Biochemist: The target is an SHSP domain-containing protein from Thermoprotei, possibly just one domain of it, with this sequence: MEGLSPIYKWTKPLSYDMVYRGFNKARIVVFAEALDENNYKVVAREKDLLIYGYDELSNETYYLKIKLWFKIKKVEKVLKNGILTLNVKGKRFWIF

The starting binder is a nanobody of 119 residues: EVQLQESGGGLVQAGGSLRLSCAASGRTSSIQILGWFRQAPGKEREFVAEILWRSGSTYYADSVKGRFTISRDNAKNTVYLQMNSLKPEDTAVYYCAAFVQTPPPSIYWGQGTQVTVSS

Predicted complex (target, then binder):
Amino acid sequence: MEGLSPIYKWTKPLSYDMVYRGFNKARIVVFAEALDENNYKVVAREKDLLIYGYDELSNETYYLKIKLWFKIKKVEKVLKNGILTLNVKGKRFWIF
Amino acid sequence: EVQLQESGGGLVQAGGSLRLSCAASGRTSSIQILGWFRQAPGKEREFVAEILWRSGSTYYADSVKGRFTISRDNAKNTVYLQMNSLKPEDTAVYYCAAFVQTPPPSIYWGQGTQVTVSS
Repeated sequence: MEGLSPIYKWTKPLSYDMVYRGFNKARIVVFAEALDENNYKVVAREKDLLIYGYDELSNETYYLKIKLWFKIKKVEKVLKNGILTLNVKGKRFWIF
Repeated sequence: EVQLQESGGGLVQAGGSLRLSCAASGRTSSIQILGWFRQAPGKEREFVAEILWRSGSTYYADSVKGRFTISRDNAKNTVYLQMNSLKPEDTAVYYCAAFVQTPPPSIYWGQGTQVTVSS
């Protein structure tokens, strides 16, 4: 929160739950009532999963960073009724 | 907590076979997946094989399909990795791993057993 770049000056965090489903699988549920299909992105970098978006009505920016114990290979996402569900599959290699 | 003890590593000529064992102890009723990983010097630890404890379903890395077989002996809380048609590329330290669905979910690792395949 402190030390964020100017691009995230009005950023608000999103709430979420996460469950690991195996060595390289996780399911994440993000409570995202402010988001719709046109105002957010999900980005995967190494072990980091980033969700960020902008709500034009409230002029608010949202940001969530989730670190996983595996490197991310694939993210399947579904946004429905203000809930963003992410099914995350990791690479077969581990970094300790 | 779960403790894992690997055994069965050693030196073997290319084309040979070796059988690894992993004995699980402690709170073994919480184990959902048991698997094998390996790590060669200077490389990342990589997935080899896994077995789902309840169903017995198995999954293998592409590099070992058809050559390696993971299995379980329910009575002994032991998982095996039968390694056939071994290649020098299979040389690594092999680790047993257990995925346990506790709050929070956890992975337990054995100490590893060396497998060396000479040409």

What is the site like?

Structural biologist: On the target, it comprises the strand residues M18, Y20, R21, G22 and K67, and the loop residues F23, L68, W69, F93, W94, I95 and F96. It is largely aromatic and hydrophobic, with two positive side chains. Numbering is sequential along each chain, with no antibody scheme. Every structure and binding outcome here comes from computation rather than experiment. Each step is compared with the incumbent, the best design so far. At first that is the starting nanobody, which has no reliably predicted placement on the target.

Biochemist: What is the expected outcome of L34M, in the binder's CDR1?

Structural biologist: Binding is likely comparable to the incumbent's. One hydrophobic side chain replaces another of similar size, and neither version finds a dependable pose. The starting design stays.

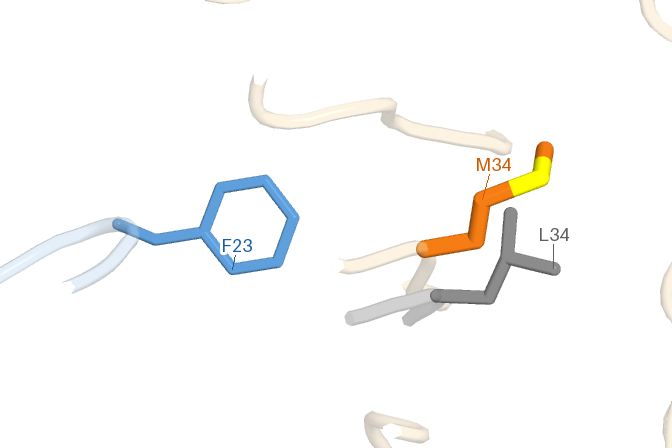
L34M near target F23, with the old side chain gray, the new one orange and target residues blue, as in all the close-ups. Here and below, any dashes link polar atoms that lie close in one sampled model; the text counts only contacts that most of the models share.

Biochemist: Is A97E, at the base of CDR3, bad news for predicted binding?

Structural biologist: Yes, predicted binding suffers. A larger, charged side chain may be hard to accommodate there, but with both poses uncertain, no contact can be blamed.

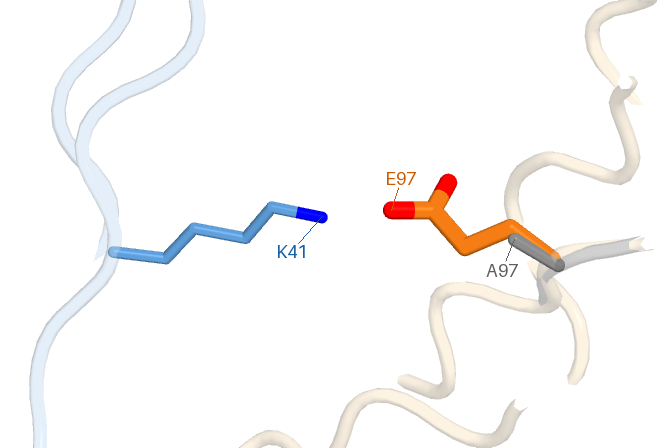
A97E and target K41, with the old binder laid onto the new pose.

Biochemist: Is the nanobody expected to bind better with A98P, next door?

Structural biologist: No, worse, by the prediction. Proline removes a backbone NH and restricts the chain, which might disturb the start of CDR3. Again there is no trustworthy pose to check that against.

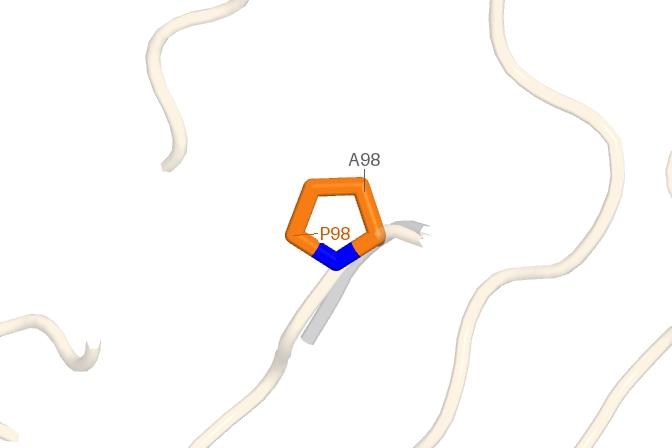
A98P, with the old binder laid onto the new pose and no target residue close enough to draw.

Biochemist: What is the forecast for F99L, also in CDR3?

Structural biologist: Likely on a par with the incumbent. Leucine drops the aromatic ring but is still bulky and hydrophobic, and the placement remains unresolved. We keep the starting sequence.

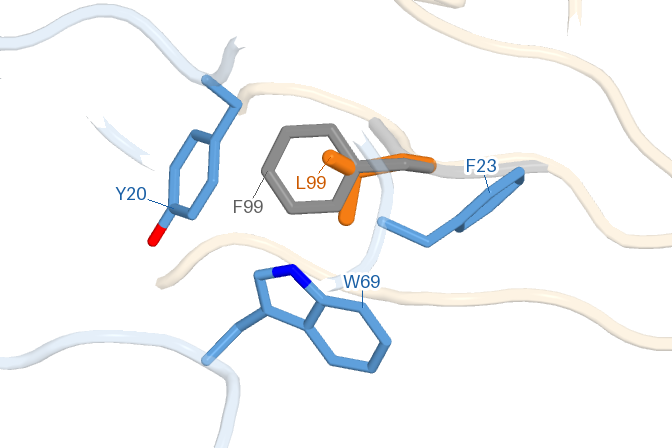
F99L with target Y20, F23 and W69, the old binder laid onto the new pose.

Biochemist: Does F99G hurt in the model?

Structural biologist: No, predicted binding rises sharply. A credible pose appears, with G99 just grazing target F23 and W69. Glycine offers almost no surface, so I infer that removing the side chain makes room for those rings, as leucine does not. Added backbone freedom may help too. The F99G design becomes the incumbent.

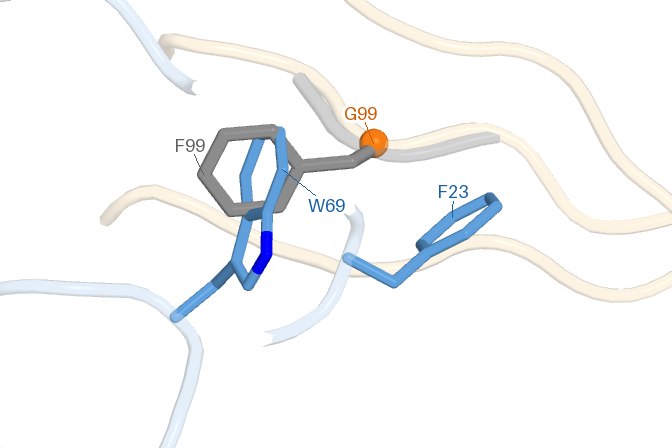
F99G with target F23 and W69, the old binder laid onto the new pose.

Biochemist: Is binding predicted to improve with S106F, further along CDR3?

Structural biologist: No, it is predicted to be far worse. S106 lightly brushes target W69, and with phenylalanine the design no longer has a reliable pose. An aromatic neighbor might seem to suit tryptophan, but this ring may instead upset how the loop sits.

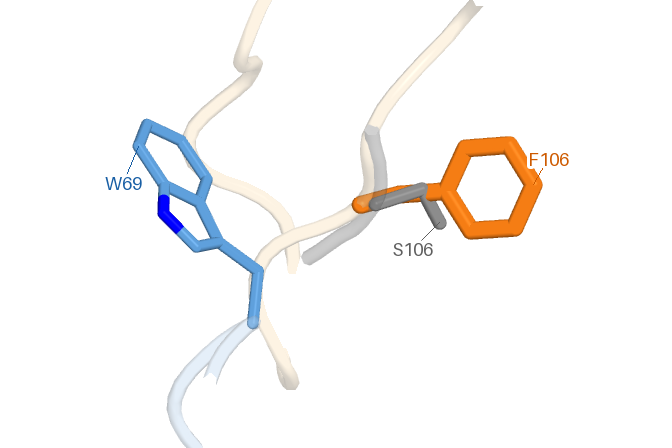
S106F and target W69, with the variant laid onto the earlier design's pose.

Biochemist: How is Y59V, in CDR2, expected to compare?

Structural biologist: Likely much the same. Y59 only skims target R21, and the shorter valine makes no consistent target contact. That touch seems dispensable, and the incumbent stands.

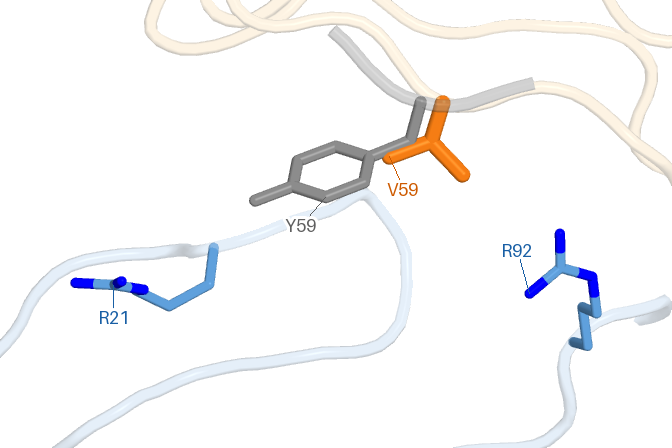
Y59V with target R21 and R92.

Biochemist: Is E50D, also in CDR2, a problem for modelled binding?

Structural biologist: No, it is predicted to be neutral. E50 lies against target G22 and F23 and hydrogen-bonds to the F23 backbone. The shorter aspartate keeps only the packing with F23. Meanwhile binder E46 meets target F93, and binder Q101 gains a hydrogen bond to target Y20, which may offset the loss. E50 stays.

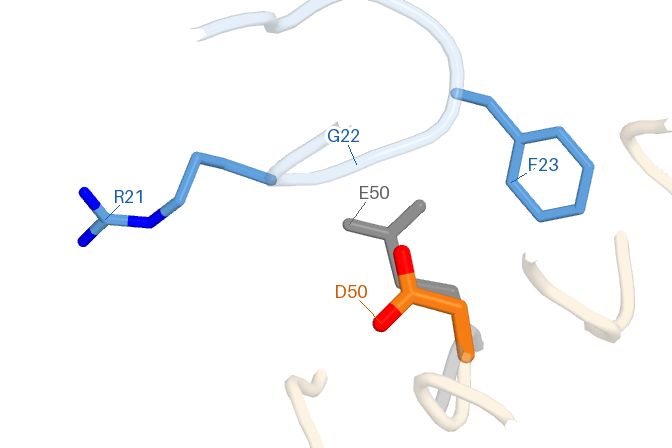
E50D with target R21, G22 and F23.

Biochemist: Should it bind better with L52K in CDR2 and I107T in CDR3 together?

Structural biologist: No, the prediction is worse. L52 rests against target R21, and lysine keeps that contact but brings positive charge close to positive charge. T107 retains isoleucine's contact with target W69 and adds packing and a backbone hydrogen bond with I95, while binder E46 reaches target F93. Repulsion could outweigh those gains, but so could a more polar residue beside W69. The pair cannot be separated.

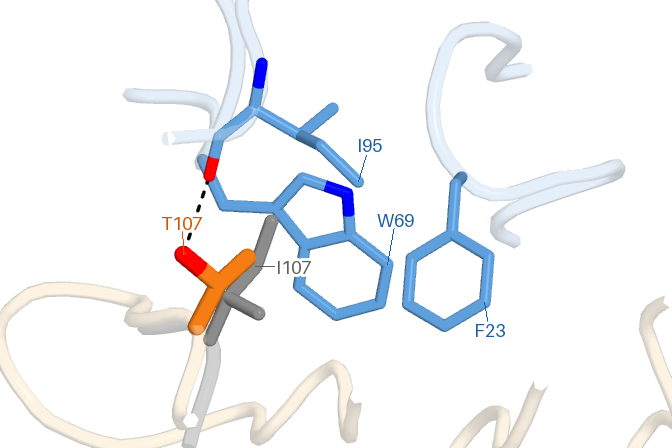
I107T with target F23, W69 and I95.

Biochemist: What is expected from P104N with I107V, both in CDR3?

Structural biologist: Binding is likely improved. P104 only grazes target K67, and asparagine has no regular partner. Valine, still hydrophobic, preserves the contact with target W69. The gains appear at binder Q101, which settles against target M18 and Y20 and hydrogen-bonds to Y20. The loop may be seated better, though neither change can take the credit alone. Both enter the incumbent.

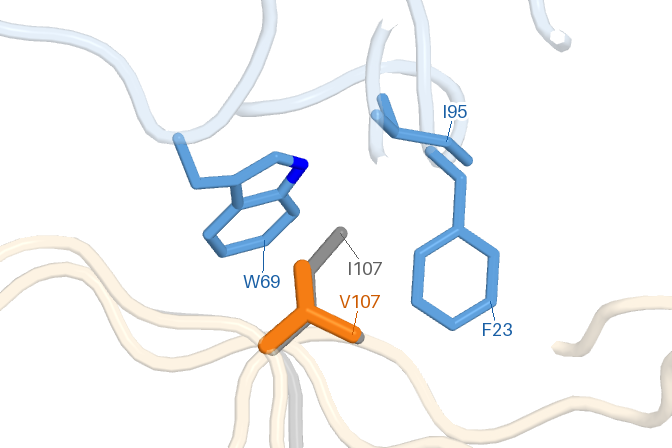
I107V with target F23, W69 and I95.

Biochemist: On this background, is L34M bad news in the model?

Structural biologist: No, predicted binding is about level. Leucine and methionine both sit at the fringe of target F23. Binder V107 picks up a contact with that ring, without an evident benefit, so L34 stays.

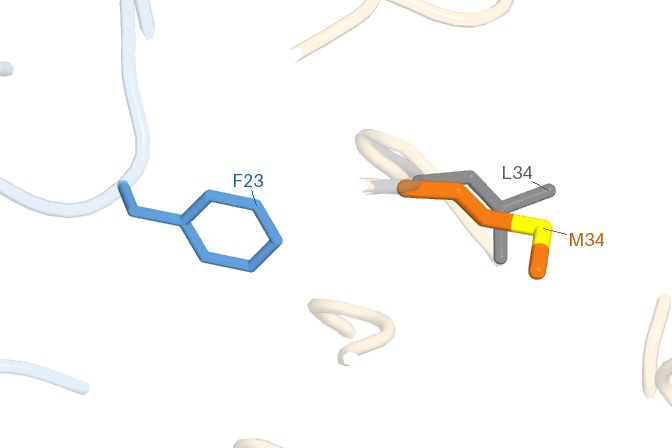
L34M and target F23.

Biochemist: Does the model favor G35V, the next CDR1 position?

Structural biologist: No, expected binding is far worse. Glycine hardly meets target F23, whereas valine presses against it. Binder E50 gains a salt bridge to target R21 and a hydrogen bond to the G22 backbone, and binder Y59 leans on R21. But binder I33 loses Y20 and G22, and E50 loses its packing with G22. I infer that the added bulk displaces this stretch of the target, at a cost the new contacts cannot repay.

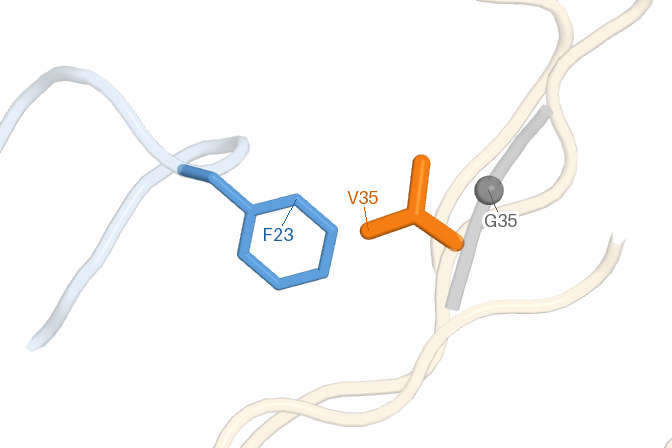
G35V and target F23.

Biochemist: And the expected outcome of V100N with P105I, in CDR3?

Structural biologist: Likely severely impaired. Position 100 stays marginal to target W69 either way. P105, however, nestles against target K67, L68 and W69, and isoleucine holds none of them steadily. Binder I33 also loses Y20, and Q101 loses M18 and its hydrogen bond to Y20. Losing proline's shape is a plausible cause, though V100N may contribute.

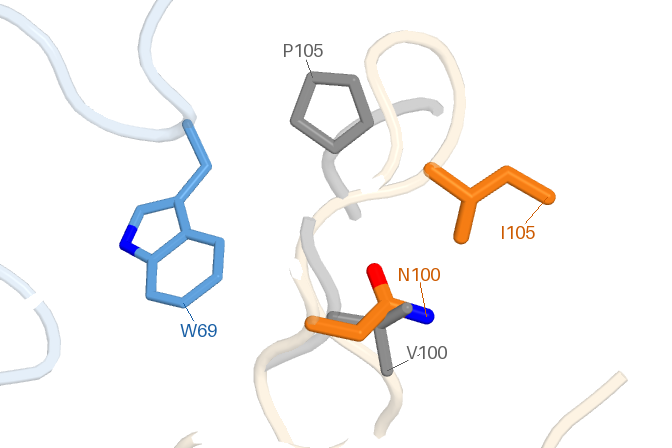
P105I and V100N with target W69, the old binder laid onto the new pose.

Biochemist: Does S106R set predicted binding back?

Structural biologist: No, predicted binding rises. Like serine, arginine only brushes target W69. The new contacts are elsewhere: binder Q32 with target Y20, E44 with I95, and V107 with F23. A flexible, polar side chain may suit this position where phenylalanine's ring does not, but its own contacts don't explain the gain. R106 joins the incumbent.

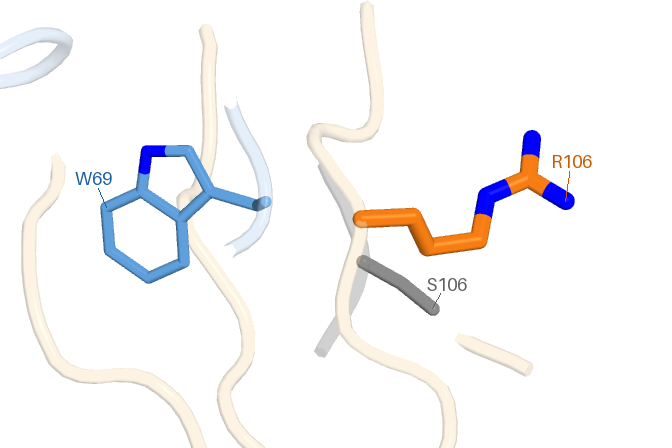
S106R and target W69.

Biochemist: Is it expected to bind better with G99D?

Structural biologist: No, far worse in the prediction. Where glycine skims target F23 and W69, aspartate contacts G22 and F23 and hydrogen-bonds to the F23 backbone, but the binder adopts a different pose. Together with phenylalanine and leucine, this suggests that the incumbent's arrangement has little room for a side chain at 99.

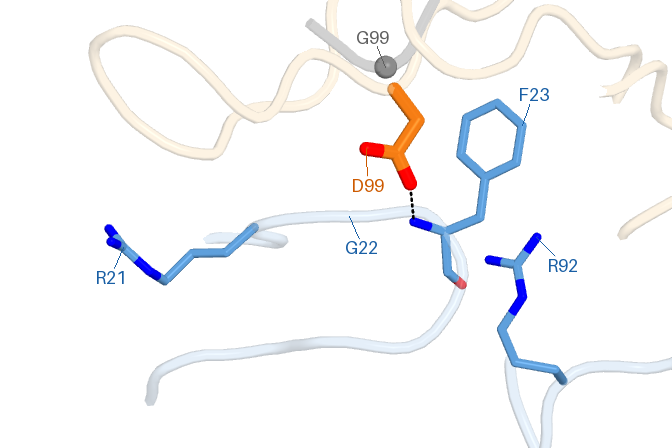
G99D with target R21, G22, F23 and R92, the old binder laid onto the new pose.

Biochemist: What does the prediction say about R106P?

Structural biologist: Binding is likely much weaker. The faint contact with target W69 persists, and binder W109 gains F96, but Q32 loses Y20 and W69, and I33 loses Y20. Proline may constrain CDR3 in a way that shifts CDR1 off those rings.

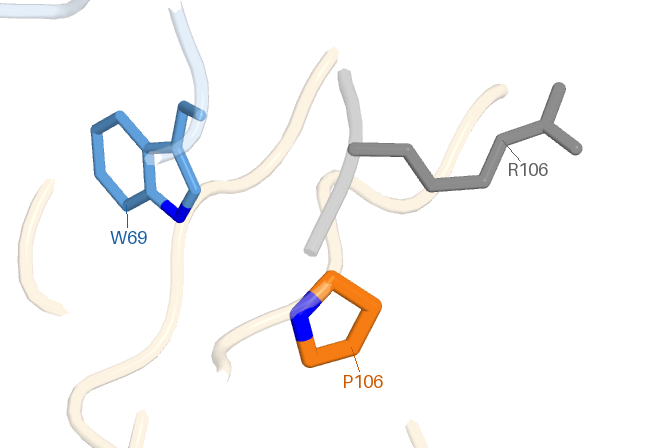
R106P and target W69.

Biochemist: Is P105V, on its own, bad news in the model?

Structural biologist: Yes, predicted binding suffers heavily. Valine still reaches target K67, L68 and W69, just as proline does. The losses lie in the binder's framework: F37 and W109 both let go of target W94, and E44 loses I95, which W109 now contacts. Proline probably sets a loop geometry that hydrophobic contact alone cannot reproduce, which would also fit the isoleucine variant.

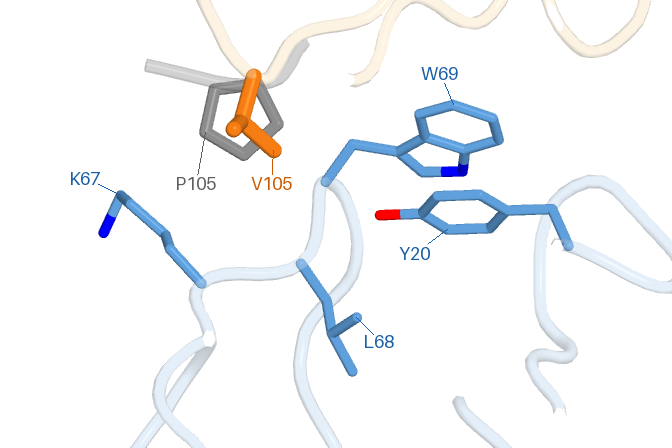
P105V with target Y20, K67, L68 and W69.

Biochemist: Is binding expected to be better with L34M plus Q101L, in CDR1 and CDR3?

Structural biologist: No, the computed result is far worse. Position 34 remains peripheral to target F23. Q101 lies against target M18 and Y20 and hydrogen-bonds to Y20 and the K67 backbone. Leucine, unable to make those side-chain bonds, keeps only the Y20 packing. Binder Q32 also loses Y20 and W69, and I33 loses Y20. L34M alone is neutral on earlier backgrounds, so Q101L is the likelier cause, though it is not isolated.

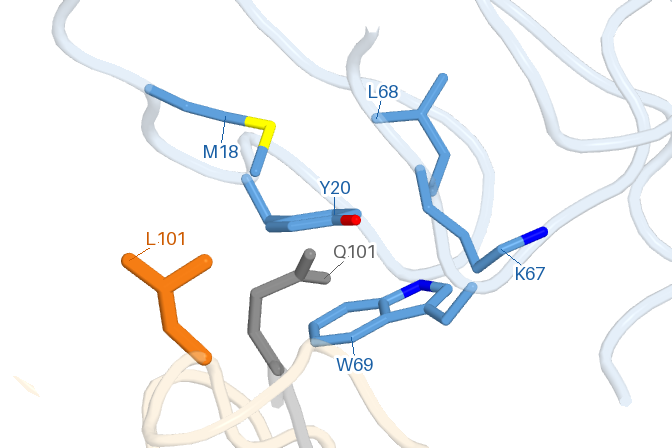
Q101L with target M18, Y20, K67, L68 and W69.

Biochemist: What is the expected outcome of E50Q?

Structural biologist: Likely comparable to the incumbent, which stays. Glutamine trades glutamate's contacts with target G22 and F23 for a hydrogen bond to the R21 backbone. Binder R54 gains a hydrogen bond to the M18 backbone, while R45 loses F96. Neither the negative charge nor one particular hydrogen bond seems essential at 50.

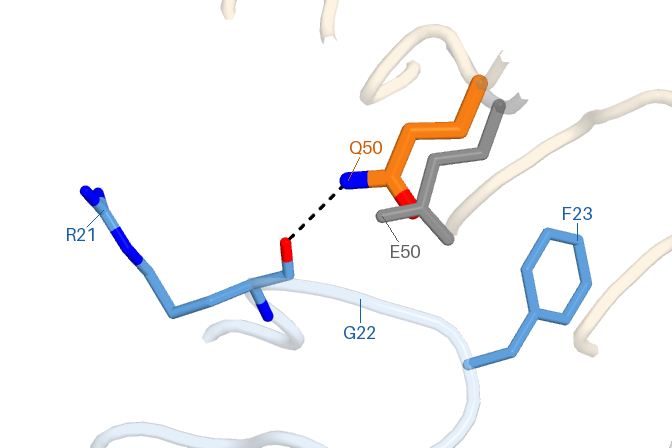
E50Q with target R21, G22 and F23.

Biochemist: Which design is best overall?

Structural biologist: The one carrying F99G, P104N, S106R and I107V. It has a confidently modelled interface and is predicted to bind far better than the start. Its sequence is: EVQLQESGGGLVQAGGSLRLSCAASGRTSSIQILGWFRQAPGKEREFVAEILWRSGSTYYADSVKGRFTISRDNAKNTVYLQMNSLKPEDTAVYYCAAGVQTPNPRVYWGQGTQVTVSS

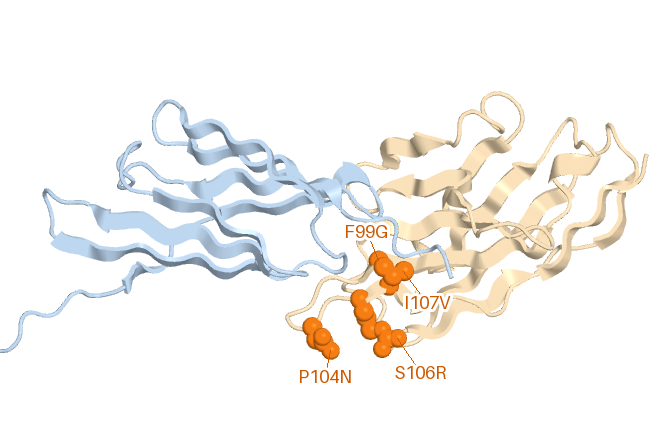
The whole final complex, with the target pale blue, the binder pale orange and side chains that differ from the start as orange spheres.

Biochemist: So what does this target want from a binder?

Structural biologist: The predictions favor close cover for its aromatic rings, with room left for them to fit. Binder Q32 and I33 meet target Y20 and W69, and I33 also covers G22 and F23. Binder A97 adjoins F23, and the hydrophobic V107 spans F23, W69 and F93. The framework contributes too: F37, F47, R45 and W109 gather around target W94, with W109 also on F93, R45 on F96 and E44 on I95.

Around that surface, they favor glycine at binder positions 35 and 99, proline at 105, and glutamine at 101, whose amide can hydrogen-bond to target Y20 and the K67 backbone. Arginine is the best tested residue at 106, and N104 is supported only in combination with V107. Positions 34, 50 and 59 tolerate the substitutions tried alone there.

They disfavor added bulk at 35 or 99, replacing P105, and phenylalanine or proline at 106. More tentatively, they argue against leucine at 101, positive charge at 52 beside target R21, and A97E or A98P, both judged without a reliable pose. Above all, they disfavor trading the overall fit for a local contact: every variant in which binder I33 is seen to lose target Y20 is predicted to bind far worse, whatever it gains elsewhere.